The starting design was a 94-residue helical minibinder, modelled with its first helix lying across the strands and loops of the target, a hypervirulence associated protein TUDOR domain-containing protein.

Target sequence: MAFSEGTHVTFTNSTGGEEVGVVQSHSGGQYTIQRKNGSTVTVSEGSVKELKVTSGQKDNCPVVGTA

Starting binder: SIDYKLLAELVDFYFVLFRRYVRKRKVRRARRAFRMIIRILRENIKERRFVRLVKRKLRRNRRRLKRLLKKTKSKRLKRYIRRLLRIIKRVLKA

Predicted structure:
């Protein structure tokens, strides 16, 4: 199943480490991913995993608030 | 299961994007990054492990945002920076 643009993912970077990024596109079995440093990388779709961003509980207290 | 170390890295990711978009005067993209930071914090702040990890990122970004605020001329972008600083203050006190 393909991850859409905007999906938060992890991928294996060029040093072998696990790195976070945001999917920009998917084509030909590869994802183009935006990196923190401002560059993009193209990686095999098999090396990309979804990063879940919620624990299933929302902060209902005013510490964070709504933007 | 959620990897809270990577989730804290994602928060830092959006702080870097936010600062970059502020410097480039990209208001809509800065707002989007701002909203993502808030969402991730709000949805995970009750998880003790996440809070411990994200506080370290928040302290570093607090200093960077204070410096950025001094250099930012747009009133709208300044407002987003100040809102992030207030939220960081609240999370660090909790």
């Amino acid at each position: 199943m393909a991850f859409s643009e905007g999906t938060h993912v992890t991928f294996t970077n060029s040093t072998g480490g696990e790195e976070v990024g945001v999917v920009q596109s998917h084509s030909g079995g590869q994802y183009t991913i935006q990196r923190k440093n401002g560059s993009t990388v193209t990686v095999s779709e098999g090396s990309v995993k979804e990063l879940k961003v919620t624990s299933g509980q929302k902060d209902n207290c005013p510490v964070v608030g709504t933007a | 299961s959620i990897d809270y170390k990577l989730l804290a890295e994602l928060v830092d990711f959006y702080f870097v994007l936010f600062r970059r978009y502020v410097r480039k005067r990209k208001v809509r993209r800065a707002r989007r990054a701002f909203r993502m930071i808030i969402r991730i914090l709000r949805e995970n702040i009750k998880e003790r492990r996440f809070v411990r990890l994200v506080k370290r990122k928040l302290r570093r970004n607090r200093r960077r945002l204070k410096r950025l605020l001094k250099k930012t001329k747009s009133k709208r972008l300044k407002r987003y920076i100040r809102r992030l600083l207030r939220i960081i203050k609240r999370v660090l006190k909790a």

On the binder's first helix, L6, L7, L10 and F13 covered a largely hydrophobic surface that included target V20, V22, L51 and V53. Binder Y14 hydrogen-bonded to target H8, while binder E9 and D12 formed salt bridges with target K36. The second and fourth helices met the target's C-terminal tail. Every structure and change in binding described here was computed, not measured.

## Candidate 1: F13→H

Binder F13, which rested against target V22, Q34, R35 and K36, became histidine. Predicted affinity was far lower, and the starting design remained the incumbent, the best so far. The candidate had no reliable bound pose, suggesting that a polar ring was a poor match for the valine and the aliphatic stretches of its neighbours.

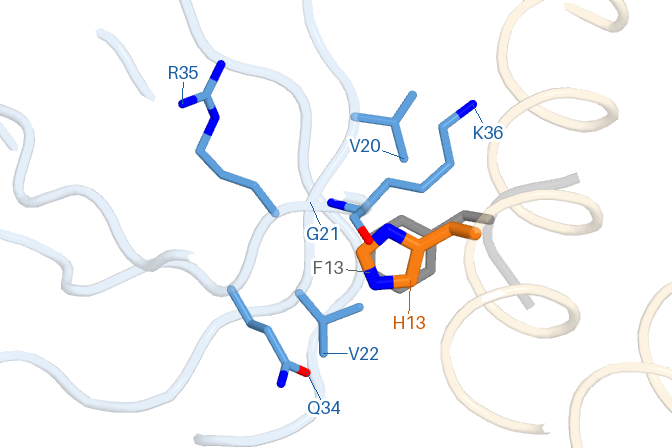
F13→H near target V22, Q34, R35 and K36, with the old side chain gray, the new one orange and target residues blue. Throughout, dashed lines are the polar contacts of just the one model drawn; some don't hold up in repeat predictions, and the text doesn't count them.

## Candidate 2: F34→Y

This mutation added a hydroxyl to binder F34, a second-helix residue touching target A67. Predicted affinity rose, making this the incumbent. Y34 itself held no steady target contact, but the pose shifted: binder Y14 reached target C61, and binder Y21 met target V63 and hydrogen-bonded to T66. The benefit probably came indirectly, through this reseating against the tail.

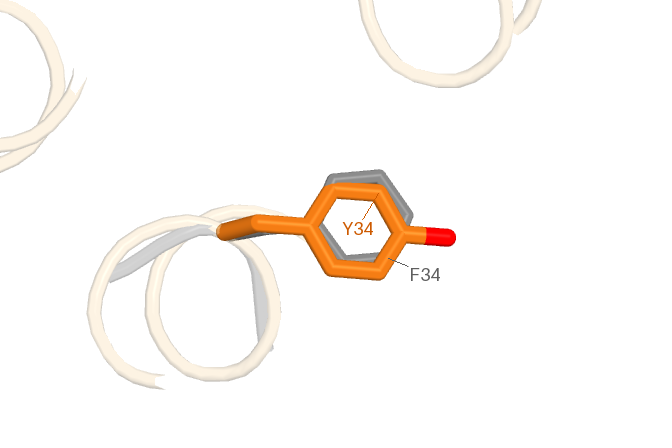
F34→Y, with the old binder laid onto the new pose and no target residue close enough to draw.

## Candidate 3: M36→L

Leucine replaced binder M36, on the second helix, which now lay against target P62. The candidate was dropped, with far lower predicted affinity. L36 only grazed target D59 through P62, and binder Y14 and Y21 rearranged their contacts along the tail. A shorter, branched side chain may have lacked methionine's flexible reach.

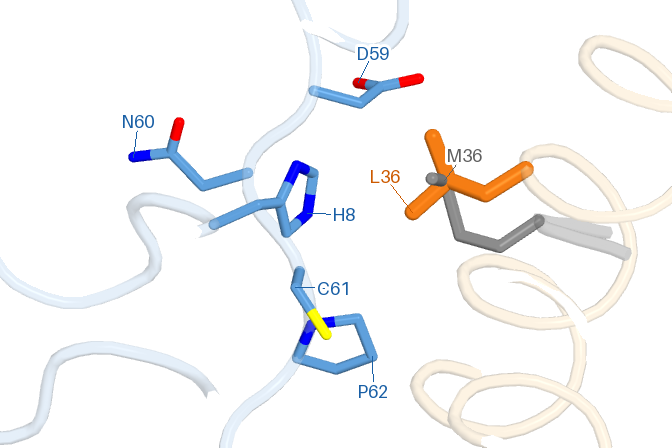
M36→L beside target H8, D59, N60, C61 and P62.

## Candidate 4: L17→W

Binder L17, on the first helix, only brushed target Q34, C61 and V63 before becoming tryptophan. The result was higher predicted affinity and a new incumbent. W17 settled against target Q34 and G38 and hydrogen-bonded to the backbone of R35. The indole likely filled space that leucine had left open, while also supplying a hydrogen-bond donor.

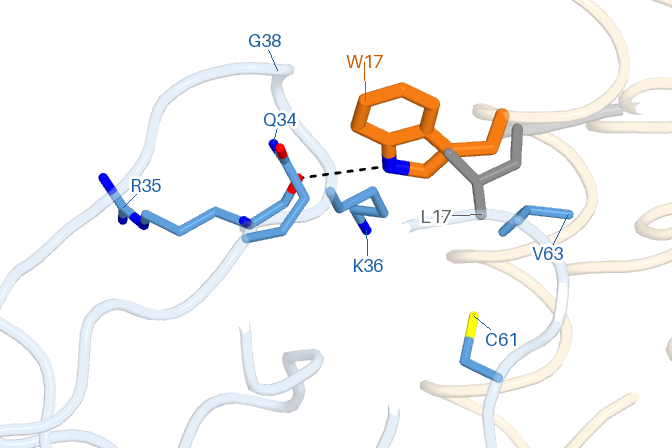
L17→W among target Q34, R35, G38, C61 and V63.

## Candidate 5: D12→W + W17→Y + Y21→L

Three first-helix residues changed together: D12, paired with target K36; W17, beside target Q34, R35 and G38; and Y21, against target V63. Predicted affinity fell steeply, so the incumbent stayed. No dependable pose emerged. Losing a salt bridge while altering two aromatic contacts may have been too much, though no single mutation could be blamed.

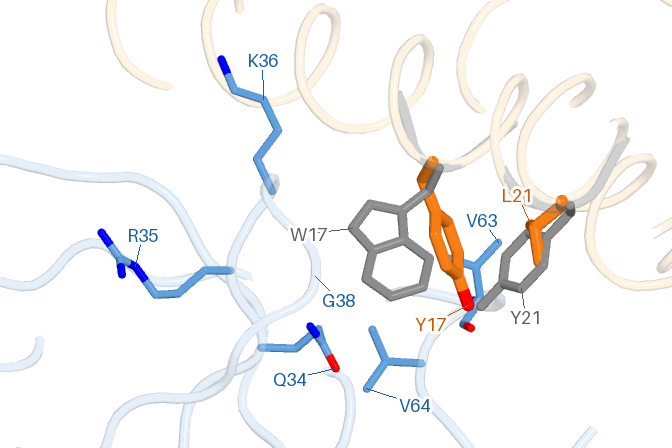
W17→Y + Y21→L, laid onto the earlier design's pose, near target Q34, R35, G38 and V63.

## Candidate 6: L6→F + D12→A + Y14→H

Before these mutations, binder L6 touched target T10, E18, V20 and L51, binder D12 paired with target K36, and binder Y14 engaged target H8, C61 and V63. The combination had far lower predicted affinity and was discarded. It could not be placed with confidence, leaving crowding at position 6, the missing charge and the smaller ring as possible causes.

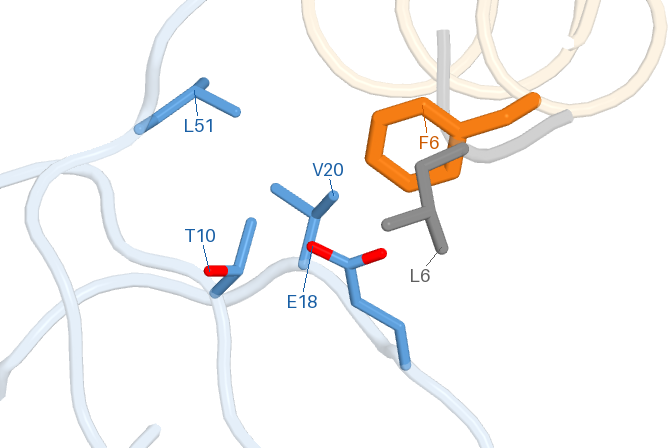
L6→F beside target T10, E18, V20 and L51.

## Candidate 7: K26→R

Binder K26, a loop residue without a lasting target contact, became arginine. Predicted affinity was essentially unchanged, and the incumbent kept its lysine. R26 did hydrogen-bond to the backbone of target A67, but a bond to a presumably mobile chain end, in competition with water, may have been worth little.

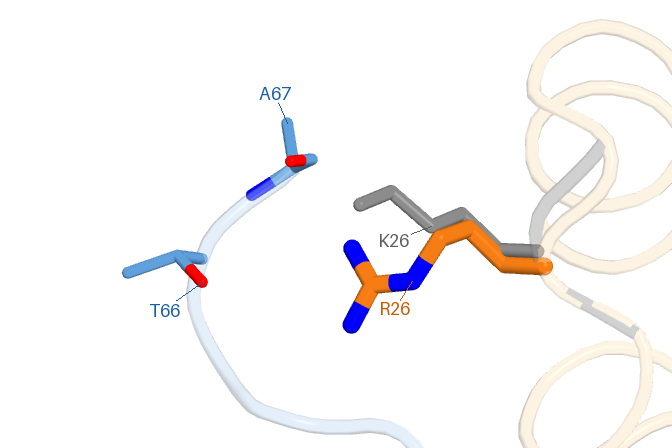
K26→R near target T66 and A67.

## Candidate 8: L6→G

Glycine removed the side chain with which binder L6 contacted target T10, E18, V20 and L51. Predicted affinity was higher, and G6 was carried forward. It only skimmed target V20 and L51, while binder D3 gained contact with that leucine and some contacts elsewhere disappeared. These changes did not explain the gain, although less bulk might have let the helix sit more comfortably.

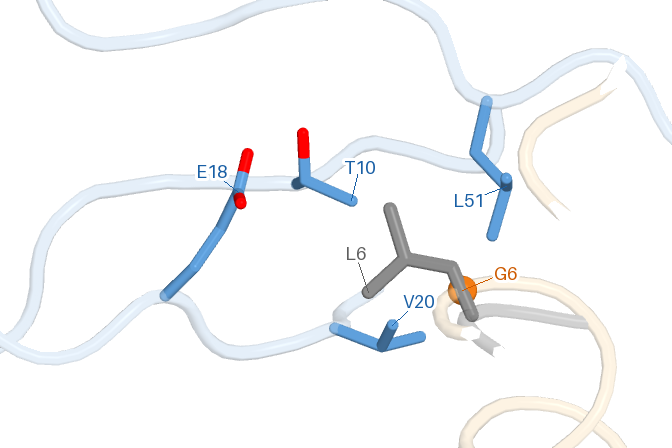
L6→G facing target T10, E18, V20 and L51.

## Candidate 9: D3→N + F13→M + K26→R

In the incumbent, D3 touched target L51, F13 covered target G21, V22, R35 and K36, and K26 had no steady partner. Together the mutations raised predicted affinity, and all three entered the incumbent. N3 retained target L51, M13 lay against target V22 and K36, and R26 stayed free. Binder W17 gained target V22, and its backbone hydrogen bond moved from target R35 to K36. Flexible methionine may have made room for the indole, or removing a charge near target E18 may have helped, but neither mutation was tested alone.

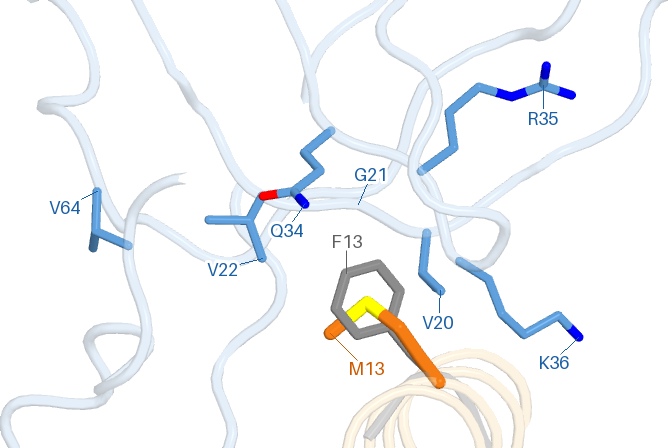
F13→M among target G21, V22, R35 and K36.

## Candidate 10: R20→K

Lysine replaced binder R20, which reached from the first helix to the fringe of target K36, N37 and G38. Predicted affinity held level, and the mutation was not kept. K20 made no steady target contact, implying that the arginine's glancing ones had contributed little.

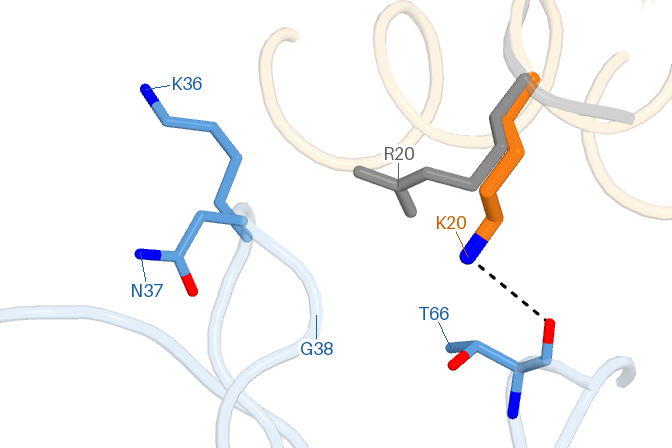
R20→K near target K36, N37, G38 and T66.

## Candidate 11: D12→Y + R26→G + E43→Q

Binder D12 formed the salt bridge to target K36, binder R26 was free, and E43, on the binder's second helix, touched target T54. With all three mutated, predicted affinity was about the same, and the incumbent stood. Y12 leaned on target K36, and Q43 hydrogen-bonded to target T54. The salt bridge appeared replaceable here, though gains and losses could have cancelled.

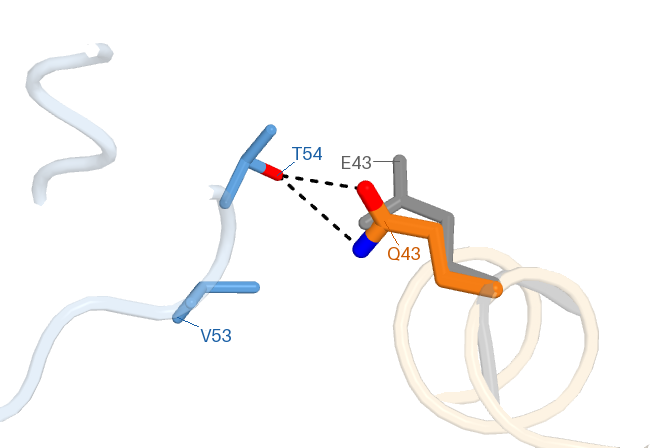
E43→Q beside target V53 and T54.

## Candidate 12: K55→R

Binder K55, on the third helix and away from the target, became arginine. No appreciable change in predicted affinity followed, so lysine stayed. Although binder W17 picked up target C61, R55 remained outside the interface, where exchanging one positive residue for another probably mattered little.

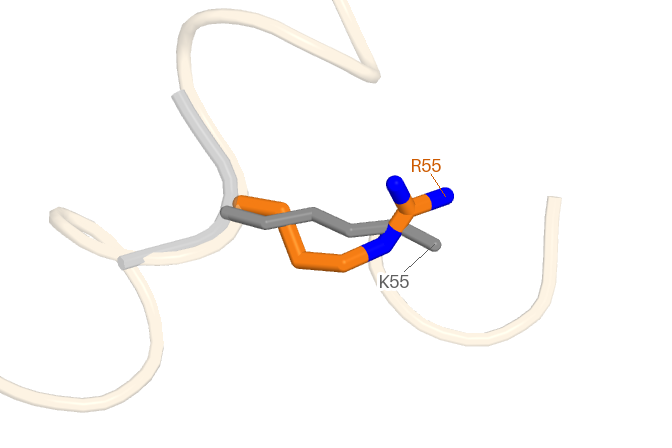
K55→R, with no target residue near enough to show.

## Candidate 13: R20→Q

This mutation removed the charge of binder R20, at the edge of target K36, N37 and G38. The candidate roughly matched the incumbent in predicted affinity and did not replace it. Q20 found no lasting partner. Together with the lysine result, this suggested that charge at position 20 was unimportant.

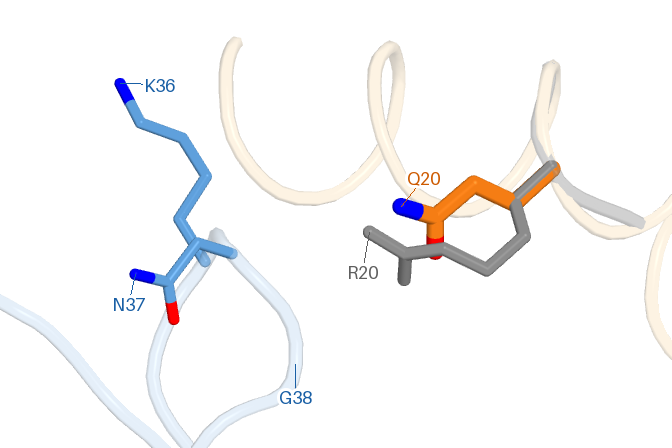
R20→Q near target K36, N37 and G38.

## Candidate 14: W17→L

Binder W17, now contacting target V22, Q34, K36 and V63, reverted to leucine. Predicted affinity was lower, and tryptophan was retained. L17 scarcely reached target V63, and the hydrogen bond to the target's K36 backbone was gone. This supported the idea that a large side chain was useful for spanning the gap between strands and tail.

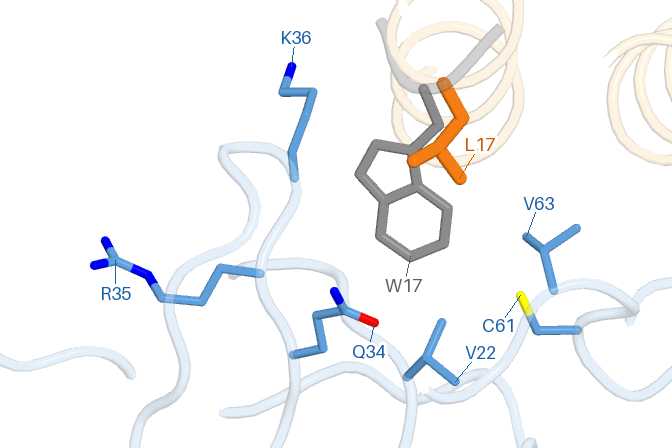
W17→L among target V22, Q34, K36 and V63.

## Candidate 15: Y21→N

Asparagine replaced binder Y21, whose ring lay against target V63 and A67. This lowered predicted affinity, leaving the incumbent in place. N21 hydrogen-bonded to the backbone of target T66, but binder W17 lost its contact with target V63, and binder R29 its hydrogen bond there. A new polar link apparently could not replace broad aromatic support for the tail.

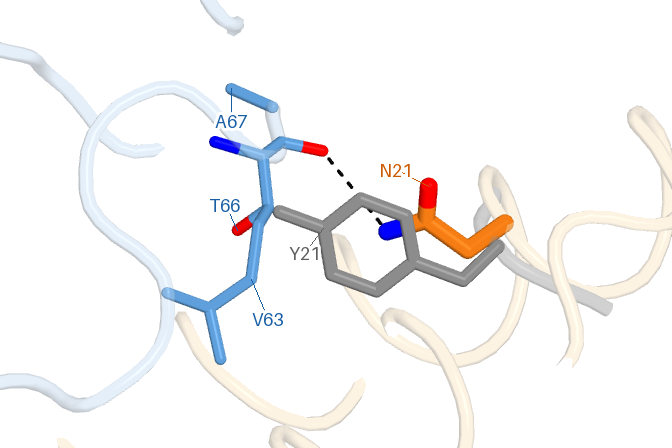
Y21→N beside target V63, T66 and A67.

## Candidate 16: Y14→H

Binder Y14, hydrogen-bonded to target H8 and nestled against H8, C61 and P62, became histidine, this time alone. Predicted affinity declined, and the candidate was set aside. H14 kept the hydrogen bond but lost the packing, and in a shifted pose binder W17 and Y21 parted from target V63. The bond alone seemed insufficient without tyrosine's larger ring.

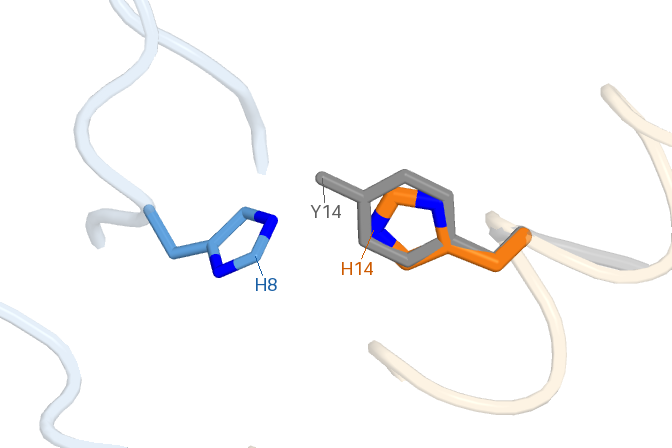
Y14→H beside target H8, with the old binder laid onto the new pose.

## Candidate 17: L10→Q + D12→E + R26→Q

These mutations altered binder L10, seated against target H8 and L51, binder D12, paired with target K36, and the binder's free R26. Predicted affinity came out far lower, and none was kept. No reliable pose was found. Since positions 12 and 26 had tolerated other changes, polar glutamine at the hydrophobic position 10 was the likeliest cause, though it was not isolated.

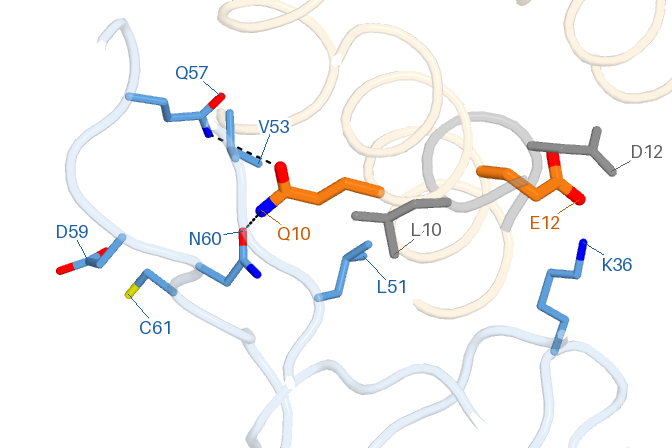
L10→Q + D12→E near target K36, L51, V53 and C61.

## Candidate 18: Y14→V

Valine took the place of binder Y14, the partner of target H8, C61 and P62. The drop in predicted affinity was large, and tyrosine stayed. V14 merely brushed target C61, while binder W17 lost target Q34 and V63. Valine probably fared worse than histidine because it offered neither a ring nor a side-chain hydrogen bond, and it also suits helices poorly.

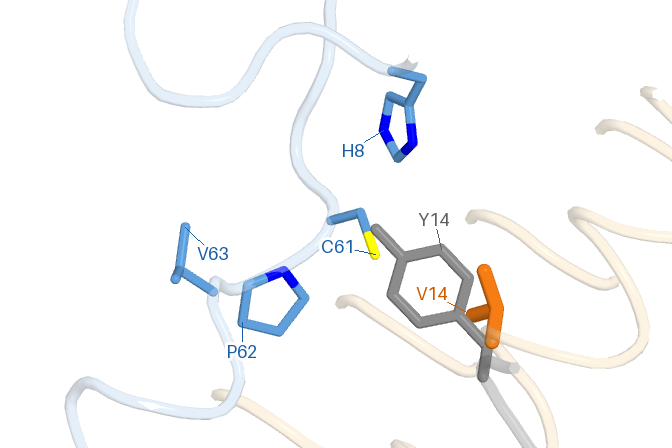
Y14→V among target H8, C61, P62 and V63.

## Candidate 19: E9→D

Binder E9, by now resting on target V20, was shortened to aspartate. Predicted affinity barely moved, and the incumbent was retained. D9 kept both the charge and the contact, which likely made the difference in length immaterial.

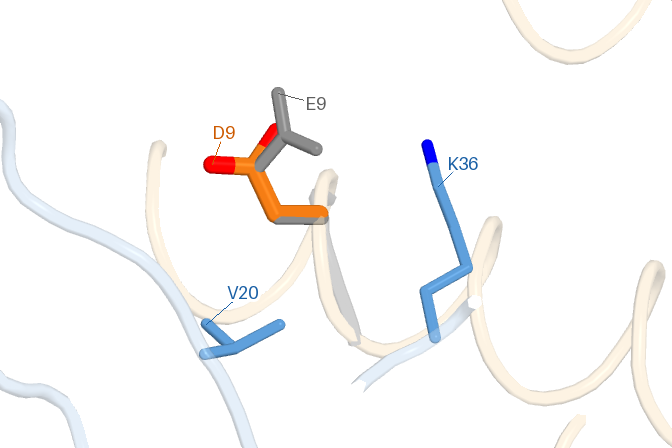
E9→D near target V20 and K36.

## What the predictions favored

Candidate 9 was the best design overall, with far higher predicted affinity than the start. It carried D3→N + L6→G + F13→M + L17→W + K26→R + F34→Y.

Final binder: SINYKGLAELVDMYFVWFRRYVRKRRVRRARRAYRMIIRILRENIKERRFVRLVKRKLRRNRRRLKRLLKKTKSKRLKRYIRRLLRIIKRVLKA

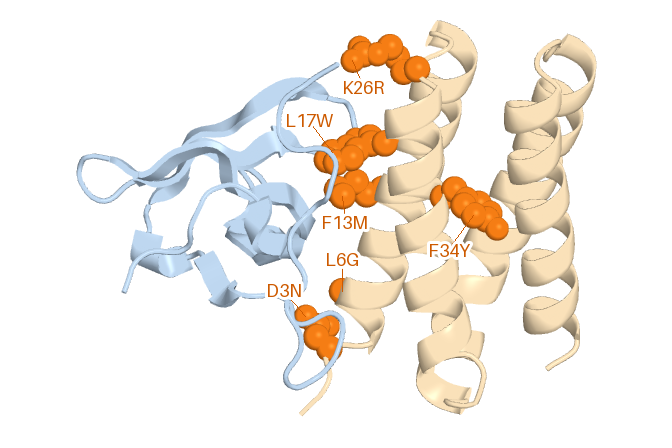
The final complex, with the target pale blue, the binder pale orange and side chains that differ from the start as orange spheres.

The predictions favored a first helix that engaged both the target's strands and its tail through large aromatic side chains: Y14 against target H8, C61 and P62; W17 across target V22, Q34, K36 and V63; and Y21 on target V63 and A67. Hydrophobic binder residues completed the surface, with L10 against target H8 and L51, methionine or phenylalanine at 13 against target V22, and the second helix's M36 reaching target P62. Glycine at binder position 6 and tyrosine at 34 were also preferred, apparently for indirect reasons.

Binder positions 9, 20, 26 and 55 tolerated the single mutations tried, and extra peripheral hydrogen bonds brought no clear predicted benefit. The changes to avoid were shrinking the aromatics at 14, 17 or 21, shortening M36 to leucine, and placing a polar side chain at 13 or, less certainly, at 10.